The target is a DUF4145 domain-containing protein from Actinomycetes.

Target sequence: MQLDPRARRCVVEALAAYCQGLFLGCASMLGAASEGAWYVAGEQLRHLDARLARALDGDNIVTVMNRISEVLRQTRTLRITVDELRAQAALLRQLRNYGVHPRSDHLERYFTDSGAAILLMETHTYLGRLTDAVSTCLTDHDESAEE

Starting minibinder sequence: MSLRAEMEEFLSLLRPFVSPSDPEVQEVYDELKEELEEIMEAMDDADDDDDDDEEDEAAFYAAAYRYIRRFRRAMARRRRRRR

Predicted complex (target, then binder):
Amino acid sequence: MQLDPRARRCVVEALAAYCQGLFLGCASMLGAASEGAWYVAGEQLRHLDARLARALDGDNIVTVMNRISEVLRQTRTLRITVDELRAQAALLRQLRNYGVHPRSDHLERYFTDSGAAILLMETHTYLGRLTDAVSTCLTDHDESAEE
Amino acid sequence: MSLRAEMEEFLSLLRPFVSPSDPEVQEVYDELKEELEEIMEAMDDADDDDDDDEEDEAAFYAAAYRYIRRFRRAMARRRRRRR
């Protein structure tokens, strides 16, 4: 239930940026929180899948998220959740990379007071859901191993 | 409960910005805390009824959205005073 300490720090920094009207900075820090949370999730799950463990030894976050998603989807009740988590991760990555996207005008709504406030709330909830998904997956694997 | 823990976590994220030297920011924080505590009490009272979790989540998000924006405005006024 509690956010990972590194993710929490990034969210607090995003709040600080938001309070100063630095909405691009807010979104970038939320993207950093998201990537950090996925690496933490990967470390918690690495013993379940050798391909995930190898991905974590590399430095490609997309490969890491793909392997985590494969592990999480082994728990049937998480399959829709994984799709939702991946969608939010993709949005936050696009926002962090704002200056290089050729179609970034649809993202500009997030760089306002109201847009950034919504993004902060959505990200807070999303990070909690990722943490919960990992816990559910670990519990499911422990129960299966007892059979 | 994930929603109760989520609300408590949200309050804790705002706490570092709260200072006794700025009563406006403190007031916004305290009002948010009271509103979230009312939602949590309603959650406890509805344990015998099965169907209000979505309404409680919606109430949390509405309060959080409104108060995070008020918090920013209070913080901006605090920053101008310090200059």

All structures and binding outcomes described here come from computational prediction, not from measurement.

## Trial 1: positions 9 and 14

With E9W/L14V, in the binder's first helix, predicted affinity decreases sharply. In the starting design, Glu9 forms a salt bridge with the target's Arg8 and rests against its Leu3 and His124, while binder Leu14 meets target Leu15. The variant cannot be placed reliably on the target. Tryptophan removes a complementary charge and valine shortens a hydrophobic side chain, so either swap could be responsible. The starting design remains the baseline.

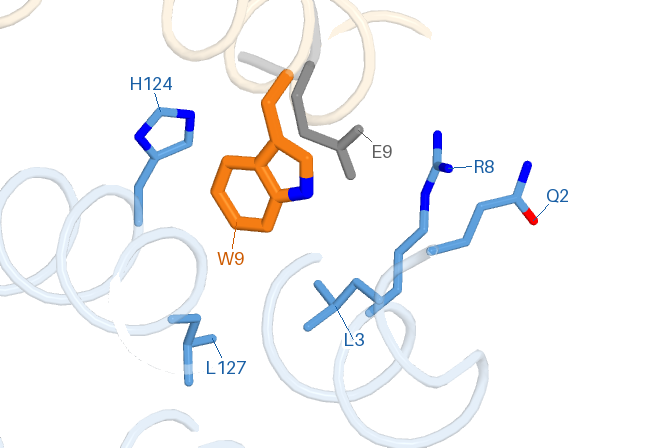
E9W, with the old side chain in gray, the new one in orange, and target residues including Leu3, Arg8 and His124 in blue. Throughout, dashed lines are the polar contacts of just the one model drawn; the discussion ignores those that don't recur across predictions.

## Trial 2: positions 10 and 64

F10M/A64F also brings a large decrease in predicted affinity. Binder Phe10, in the first helix, and Ala64, in the third, both lie against the target's Met121, and Phe10 also reaches target His124. No dependable complex emerges after the swaps. A ring at position 64 may crowd Met121, or methionine may be a poor substitute for the flat face of Phe10. Neither swap is kept.

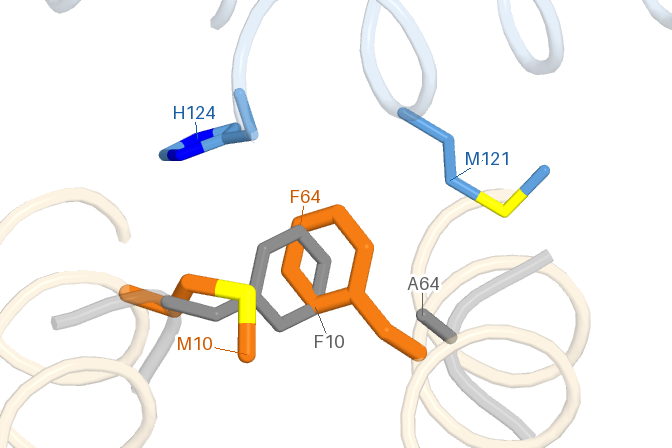
F10M/A64F beside target Met121 and His124.

## Trial 3: position 68

Predicted affinity increases with I68L. In the binder's third helix, Ile68 contacts the target's Tyr18, Ala117 and Leu120. Leucine keeps the latter two and exchanges Tyr18 for Met121, while binder Arg69 loses its contact with Ala117. Leucine branches farther from the backbone than isoleucine and is more at home in a helix, which may help it settle into this hydrophobic patch. The variant becomes the baseline.

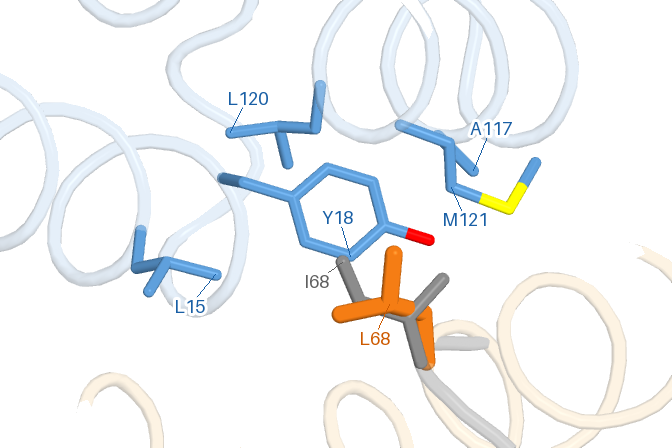
I68L among target Tyr18, Ala117, Leu120 and Met121.

## Trial 4: positions 13 and 69

The pair L13Y/R69Y causes predicted affinity to decrease steeply. Binder Leu13 ordinarily sits against the target's Arg8 and Val11, and binder Arg69 touches target Ser114 and forms a salt bridge with Asp113. The variant's binding position is uncertain. Added bulk at 13 and lost charge at 69 are both plausible causes, and the baseline is unchanged.

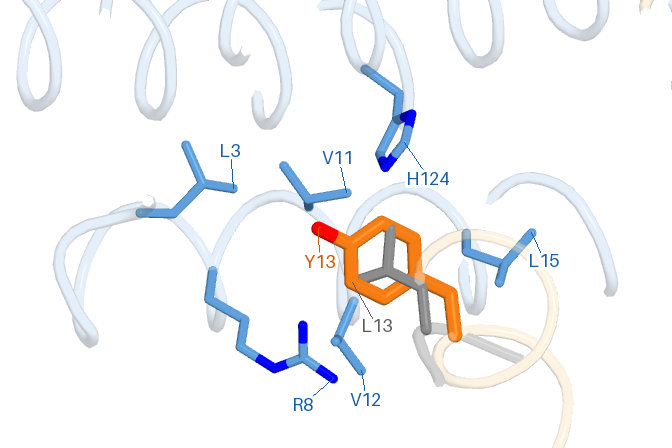
L13Y near target Arg8, Val11 and Leu15.

## Trial 5: positions 6 and 14

For E6D/L14M, predicted affinity decreases. Binder Glu6 lies against the target's His124 and hydrogen-bonds to its Thr125. The shorter aspartate gives up both interactions, retaining only a backbone hydrogen bond to His124. Binder Met14 meets target Leu15 just as leucine did. Reduced reach at position 6 is the more visible loss, although methionine may contribute too. Both swaps are discarded.

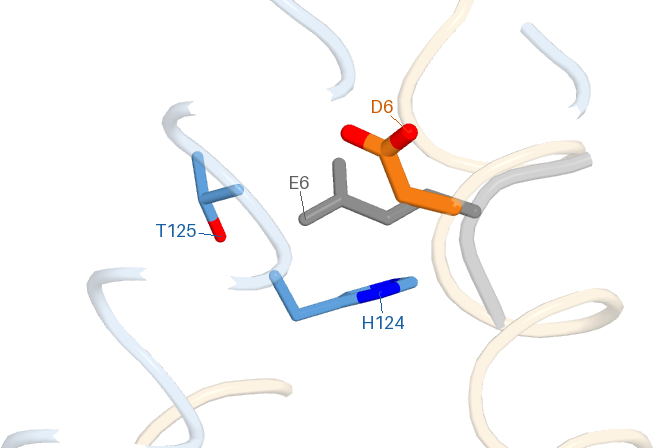
E6D next to target His124 and Thr125.

## Trial 6: positions 64 and 65

A64G/Y65V produces a large increase in predicted affinity. In the binder's third helix, Ala64 presses on the target's Met121, whereas glycine only grazes it. Binder Tyr65 covers target Ser114, Ala117 and Ile118, and valine keeps the last two while trading Ser114 for Met121. Elsewhere, binder Phe60 gains contact with target His124, and binder Arg79 parts from target Gln20.

Smaller side chains may let the helix seat more snugly around Met121, a reading consistent with the decrease in the trial that put phenylalanine at 64. Neither swap is tested alone, so the gain belongs to the pair, and both enter the baseline.

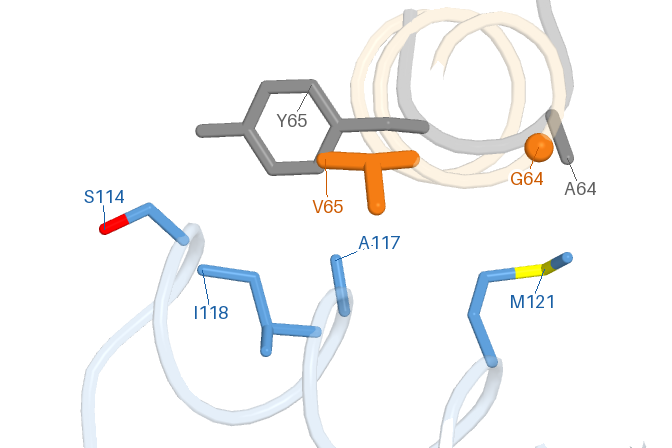
A64G/Y65V facing target Ser114, Ala117, Ile118 and Met121.

## Trial 7: position 21

S21E leaves predicted affinity essentially unchanged. Position 21 lies in a binder loop, where neither serine nor glutamate makes lasting contact with the target. The added charge apparently finds no partner, and serine stays.

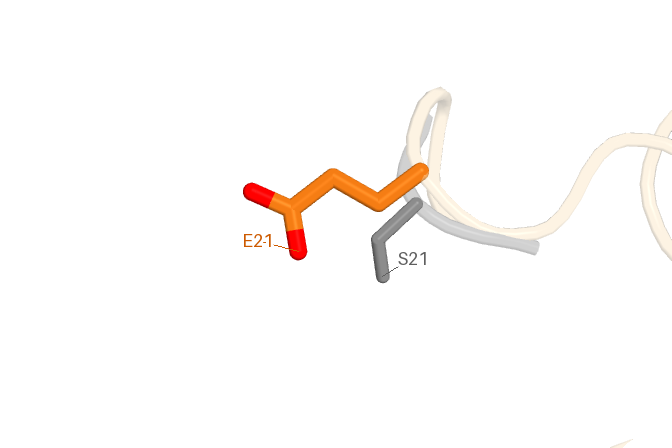
S21E, with no target residue near enough to be drawn.

## Trial 8: position 75

Predicted affinity decreases substantially with M75P. Binder Met75 rests on the target's Cys19, but proline makes no sustained contact. Binder Arg79 also loses its hydrogen bond to the Cys19 backbone, and binder Arg69 no longer packs against target Asp113. Proline lacks the amide hydrogen needed for helical hydrogen bonding, so it probably distorts the third helix and disturbs positions on either side. Methionine is retained.

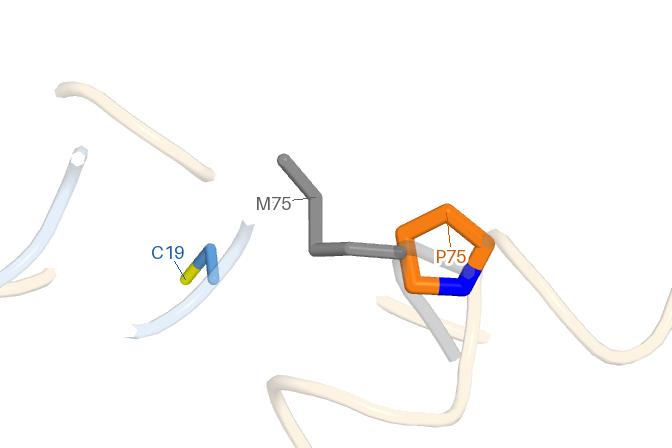
M75P beside target Cys19.

## Trial 9: position 72

R72V leads to another large decrease in predicted affinity. Arg72, in the binder's third helix, lays its long side chain against the target's Tyr18, Cys19 and Phe23 and forms a salt bridge with Asp113. With valine, no credible bound arrangement is found. Valine has neither the length nor the charge of arginine, and this single swap suggests that one or both matter greatly. The baseline keeps Arg72.

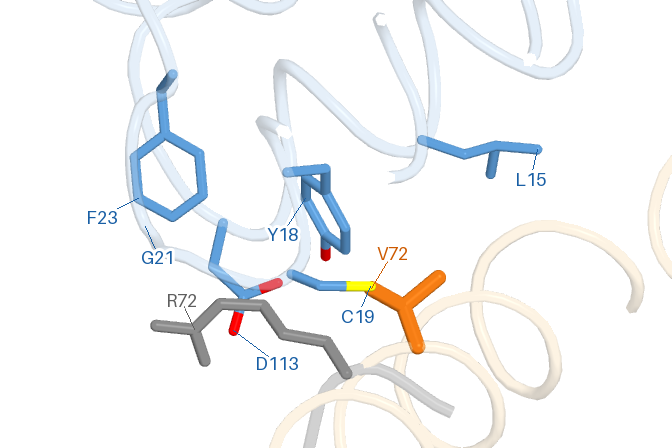
R72V near target Tyr18, Cys19, Phe23 and Asp113.

## Trial 10: position 60

When F60I is introduced, predicted affinity decreases markedly. The ring of Phe60, in the binder's third helix, spans the target's Met121 and His124, while isoleucine holds on to neither. The first helix is affected too, as binder Glu6 loses its backbone hydrogen bond to His124 and binder Glu9 loses its packing there. Hydrophobic character alone seems insufficient, and the reach and flat shape of a ring are likely to count. The swap is dropped.

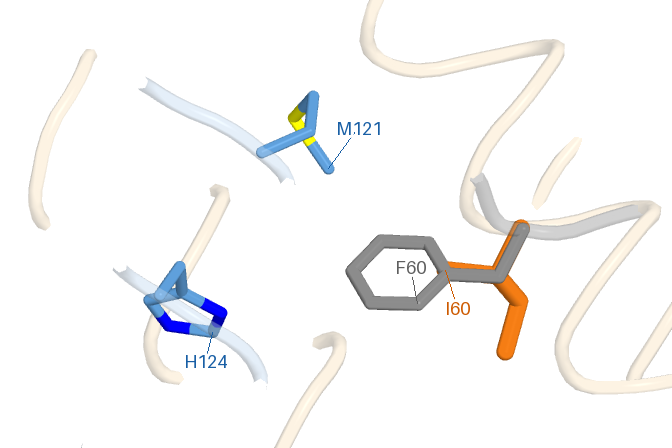
F60I with target Met121 and His124.

## Trial 11: positions 65 and 71

V65D/F71M makes predicted affinity decrease strongly. Binder Val65 fits against the target's Ala117, Ile118 and Met121, but aspartate merely brushes these residues and Ser114. Likewise, the contact between binder Phe71 and target Cys19 becomes marginal with methionine. Binder Leu68 picks up target Tyr18, evidently without compensating. A carboxylate is probably costly against so nonpolar a surface, though the lost ring may share the blame. The baseline stands.

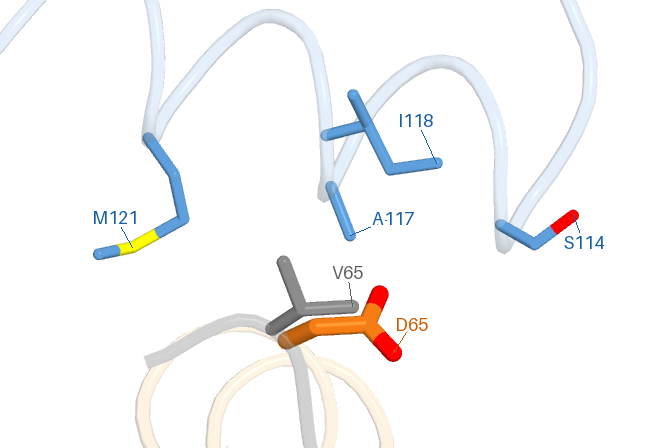
V65D opposite target Ser114, Ala117, Ile118 and Met121.

## Trial 12: position 5

With A5G, predicted affinity holds about level. Ala5, in the binder's first helix, has only a glancing contact with the target's Met1, and glycine has no persistent one. The methyl group appears to contribute little, and the swap is not adopted.

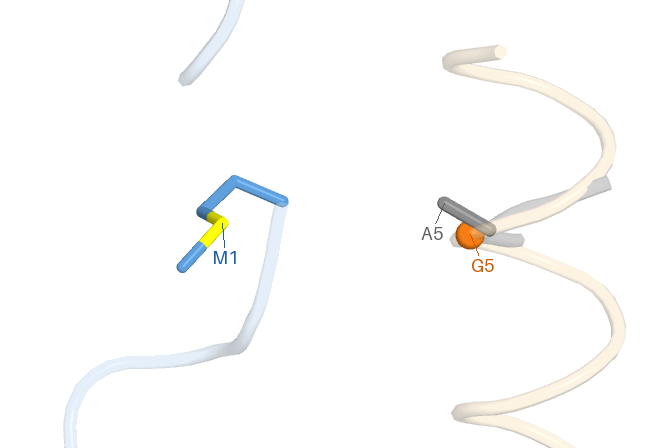
A5G near target Met1.

## Trial 13: positions 13 and 68

A large decrease in predicted affinity follows L13W/L68D. In the baseline, binder Leu13 contacts the target's Arg8 and Val11, and binder Leu68 nestles among target Ala117, Leu120 and Met121. The variant has no well-defined placement. Aspartate would put a charge into a hydrophobic patch, and tryptophan may be too large for its site. Both aromatic swaps at 13 accompany large decreases, but each comes with a second swap, so crowding remains a conjecture. Both leucines stay.

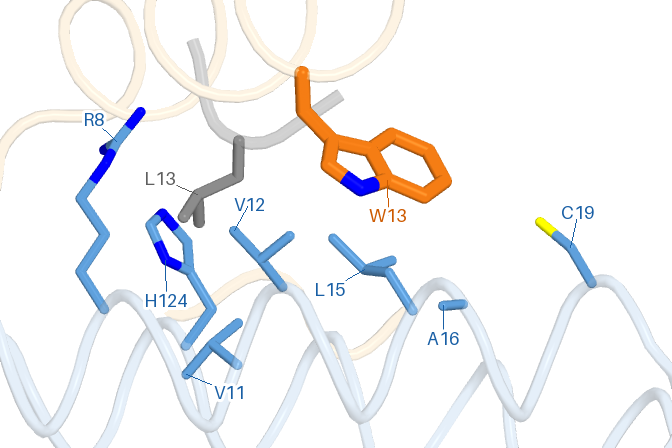
L13W, with the variant laid onto the earlier design's pose, near target Arg8, Val11, Val12 and Leu15.

## Trial 14: positions 60 and 69

Under F60I/R69K, predicted affinity again decreases sharply. Binder Ile60 scarcely reaches the target's Met121 and loses the His124 contact made by phenylalanine. Binder Lys69 still touches target Asp113, but forms a hydrogen bond to Ser114 in place of arginine's salt bridge. Binder Glu6 loses its backbone bond to His124, while new contacts join binder Leu13, Tyr61 and Leu68 to target His124, Glu122 and Tyr18, respectively. Because F60I alone already causes a large decrease, the effect of lysine cannot be judged. Neither swap is carried forward.

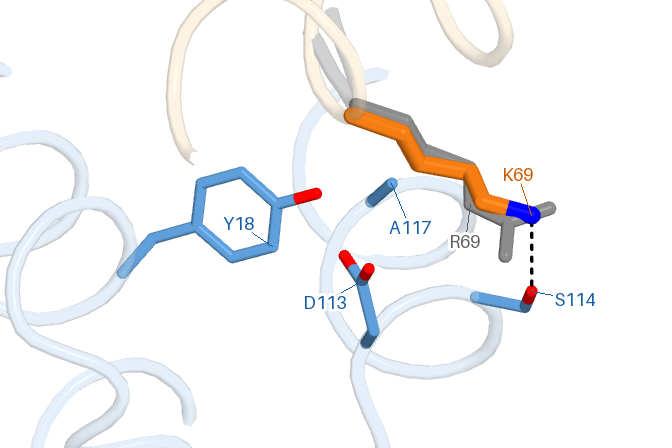
R69K near target Asp113, Ser114 and Ala117.

## Trial 15: positions 9 and 60

Predicted affinity increases with E9D/F60Y. In the current baseline, binder Glu9 lies against the target's Gln2, Leu3 and His124 and hydrogen-bonds to the Leu3 backbone. Aspartate leaves Gln2 and Leu3, forms a salt bridge with target Arg8 and adds a hydrogen bond to His124. Binder Tyr60 keeps phenylalanine's contact with target Met121 but not that with His124.

The surroundings adjust as well. Binder Leu13 gains target His124, Leu68 gains Tyr18, and Tyr61 hydrogen-bonds to the Met121 backbone. Meanwhile, binder Phe10 leaves His124, and Glu6 and Ser12 lose their backbone bonds to target His124 and Arg8, respectively. The shorter acid may be better placed between Arg8 and His124, while tyrosine preserves the ring that isoleucine lacks. Their contributions cannot be separated, and the pair forms the new baseline.

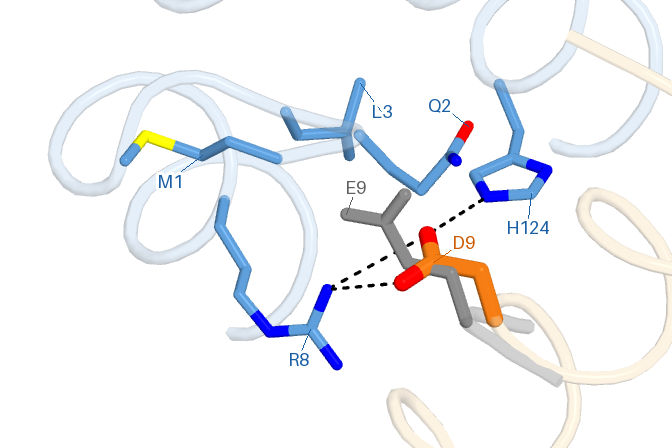
E9D among target Gln2, Leu3, Arg8 and His124.

## Trial 16: position 12

S12E has no appreciable effect on predicted affinity. Ser12, in the binder's first helix, hydrogen-bonds to the target's Arg8. Glutamate makes only slight contact with that arginine despite its opposite charge, and the Met1 residues of the two chains come together. Placing an acid near a base evidently does not guarantee a salt bridge. Serine is kept.

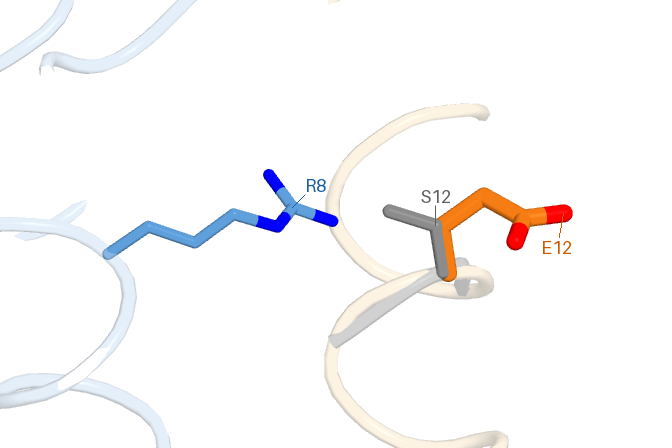
S12E beside target Arg8.

## Trial 17: positions 6 and 61

After E6L/Y61I, predicted affinity remains much the same. Binder Leu6 replaces glutamate's hydrogen bond to the target's Thr125 with packing across His124 and Thr125. Binder Ile61 still touches target Met121, but gives up tyrosine's contact with Glu122 and its hydrogen bonds to Thr125 and the Met121 backbone. Binder Glu57 now meets Thr125, and binder Tyr60 hydrogen-bonds to His124. Binder Met1 exchanges a backbone bond to target Asp132 for contact with target Met1. Gains and losses may cancel, or the lost bonds may be worth little. The baseline does not change.

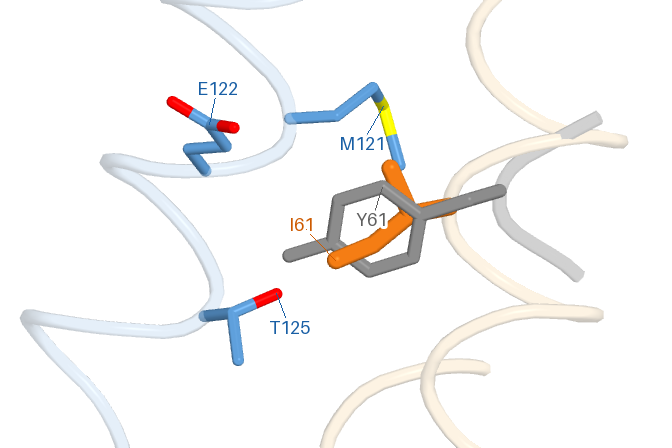
Y61I next to target Met121, Glu122 and Thr125.

## Trial 18: position 54

E54A yields little change in predicted affinity. Position 54 belongs to the binder's third helix, but neither glutamate nor alanine engages the target consistently, which probably explains the indifference. Glutamate remains.

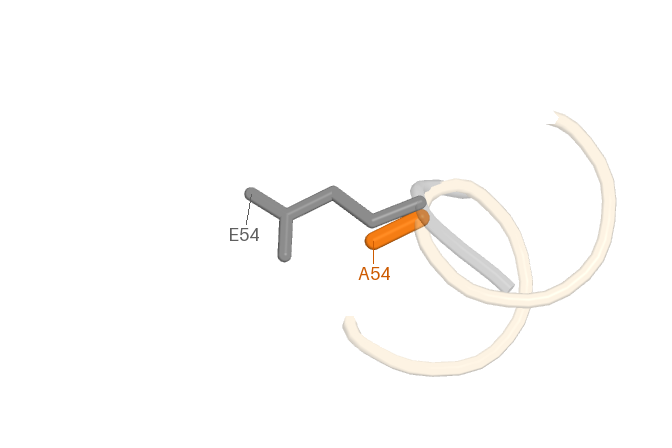
E54A, with no target residue close enough to appear.

## The final design and what the target favors

The best design is the baseline from trial 15, carrying E9D/F60Y/A64G/Y65V/I68L. Its predicted affinity is far higher than that of the starting design, and its interface is modelled with confidence.

Final sequence: MSLRAEMEDFLSLLRPFVSPSDPEVQEVYDELKEELEEIMEAMDDADDDDDDDEEDEAAYYAAGVRYLRRFRRAMARRRRRRR

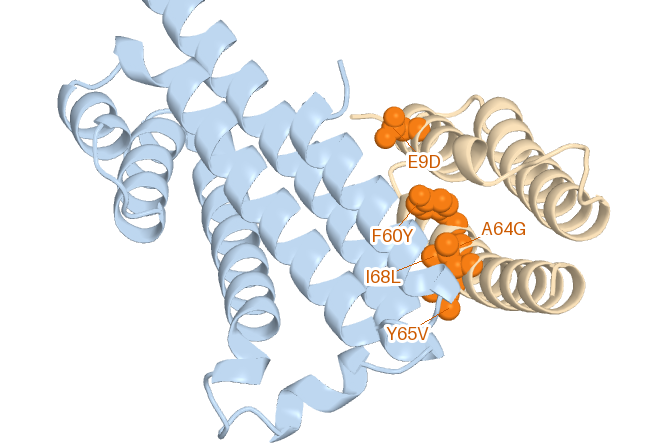
The final complex, with the target in pale blue, the binder in pale orange, and side chains that differ from the start as orange spheres.

The predictions favor a close hydrophobic fit between the binder's third helix and the target's Ala117, Ile118, Leu120 and Met121. This means an aromatic ring at binder position 60, the compact pairing of Gly64 and Val65, and leucine at 68. Farther along, they favor Arg72, which combines packing on target Tyr18, Cys19 and Phe23 with a salt bridge to Asp113, and Met75 against Cys19. Binder Arg69 and Phe71 support the same region, although neither is varied alone.

On the binder's first helix, the favored design places a short acid at 9, between target Arg8 and His124. It retains the nonpolar Phe10, Leu13, Leu14 and Phe17 against target Met121, Val11, Leu15 and Val12. Binder positions 5, 12, 21 and 54 tolerate the swaps tried, as do 6 and 61 when changed together to leucine and isoleucine.

The predictions most clearly disfavor isoleucine at 60, valine at 72 and proline at 75. On the weaker evidence of paired swaps, they also argue against bulky aromatics at 9, 13, 64 and 69, a shortened acid at 6, and negative charge at 65 or 68, where the target presents a hydrophobic surface.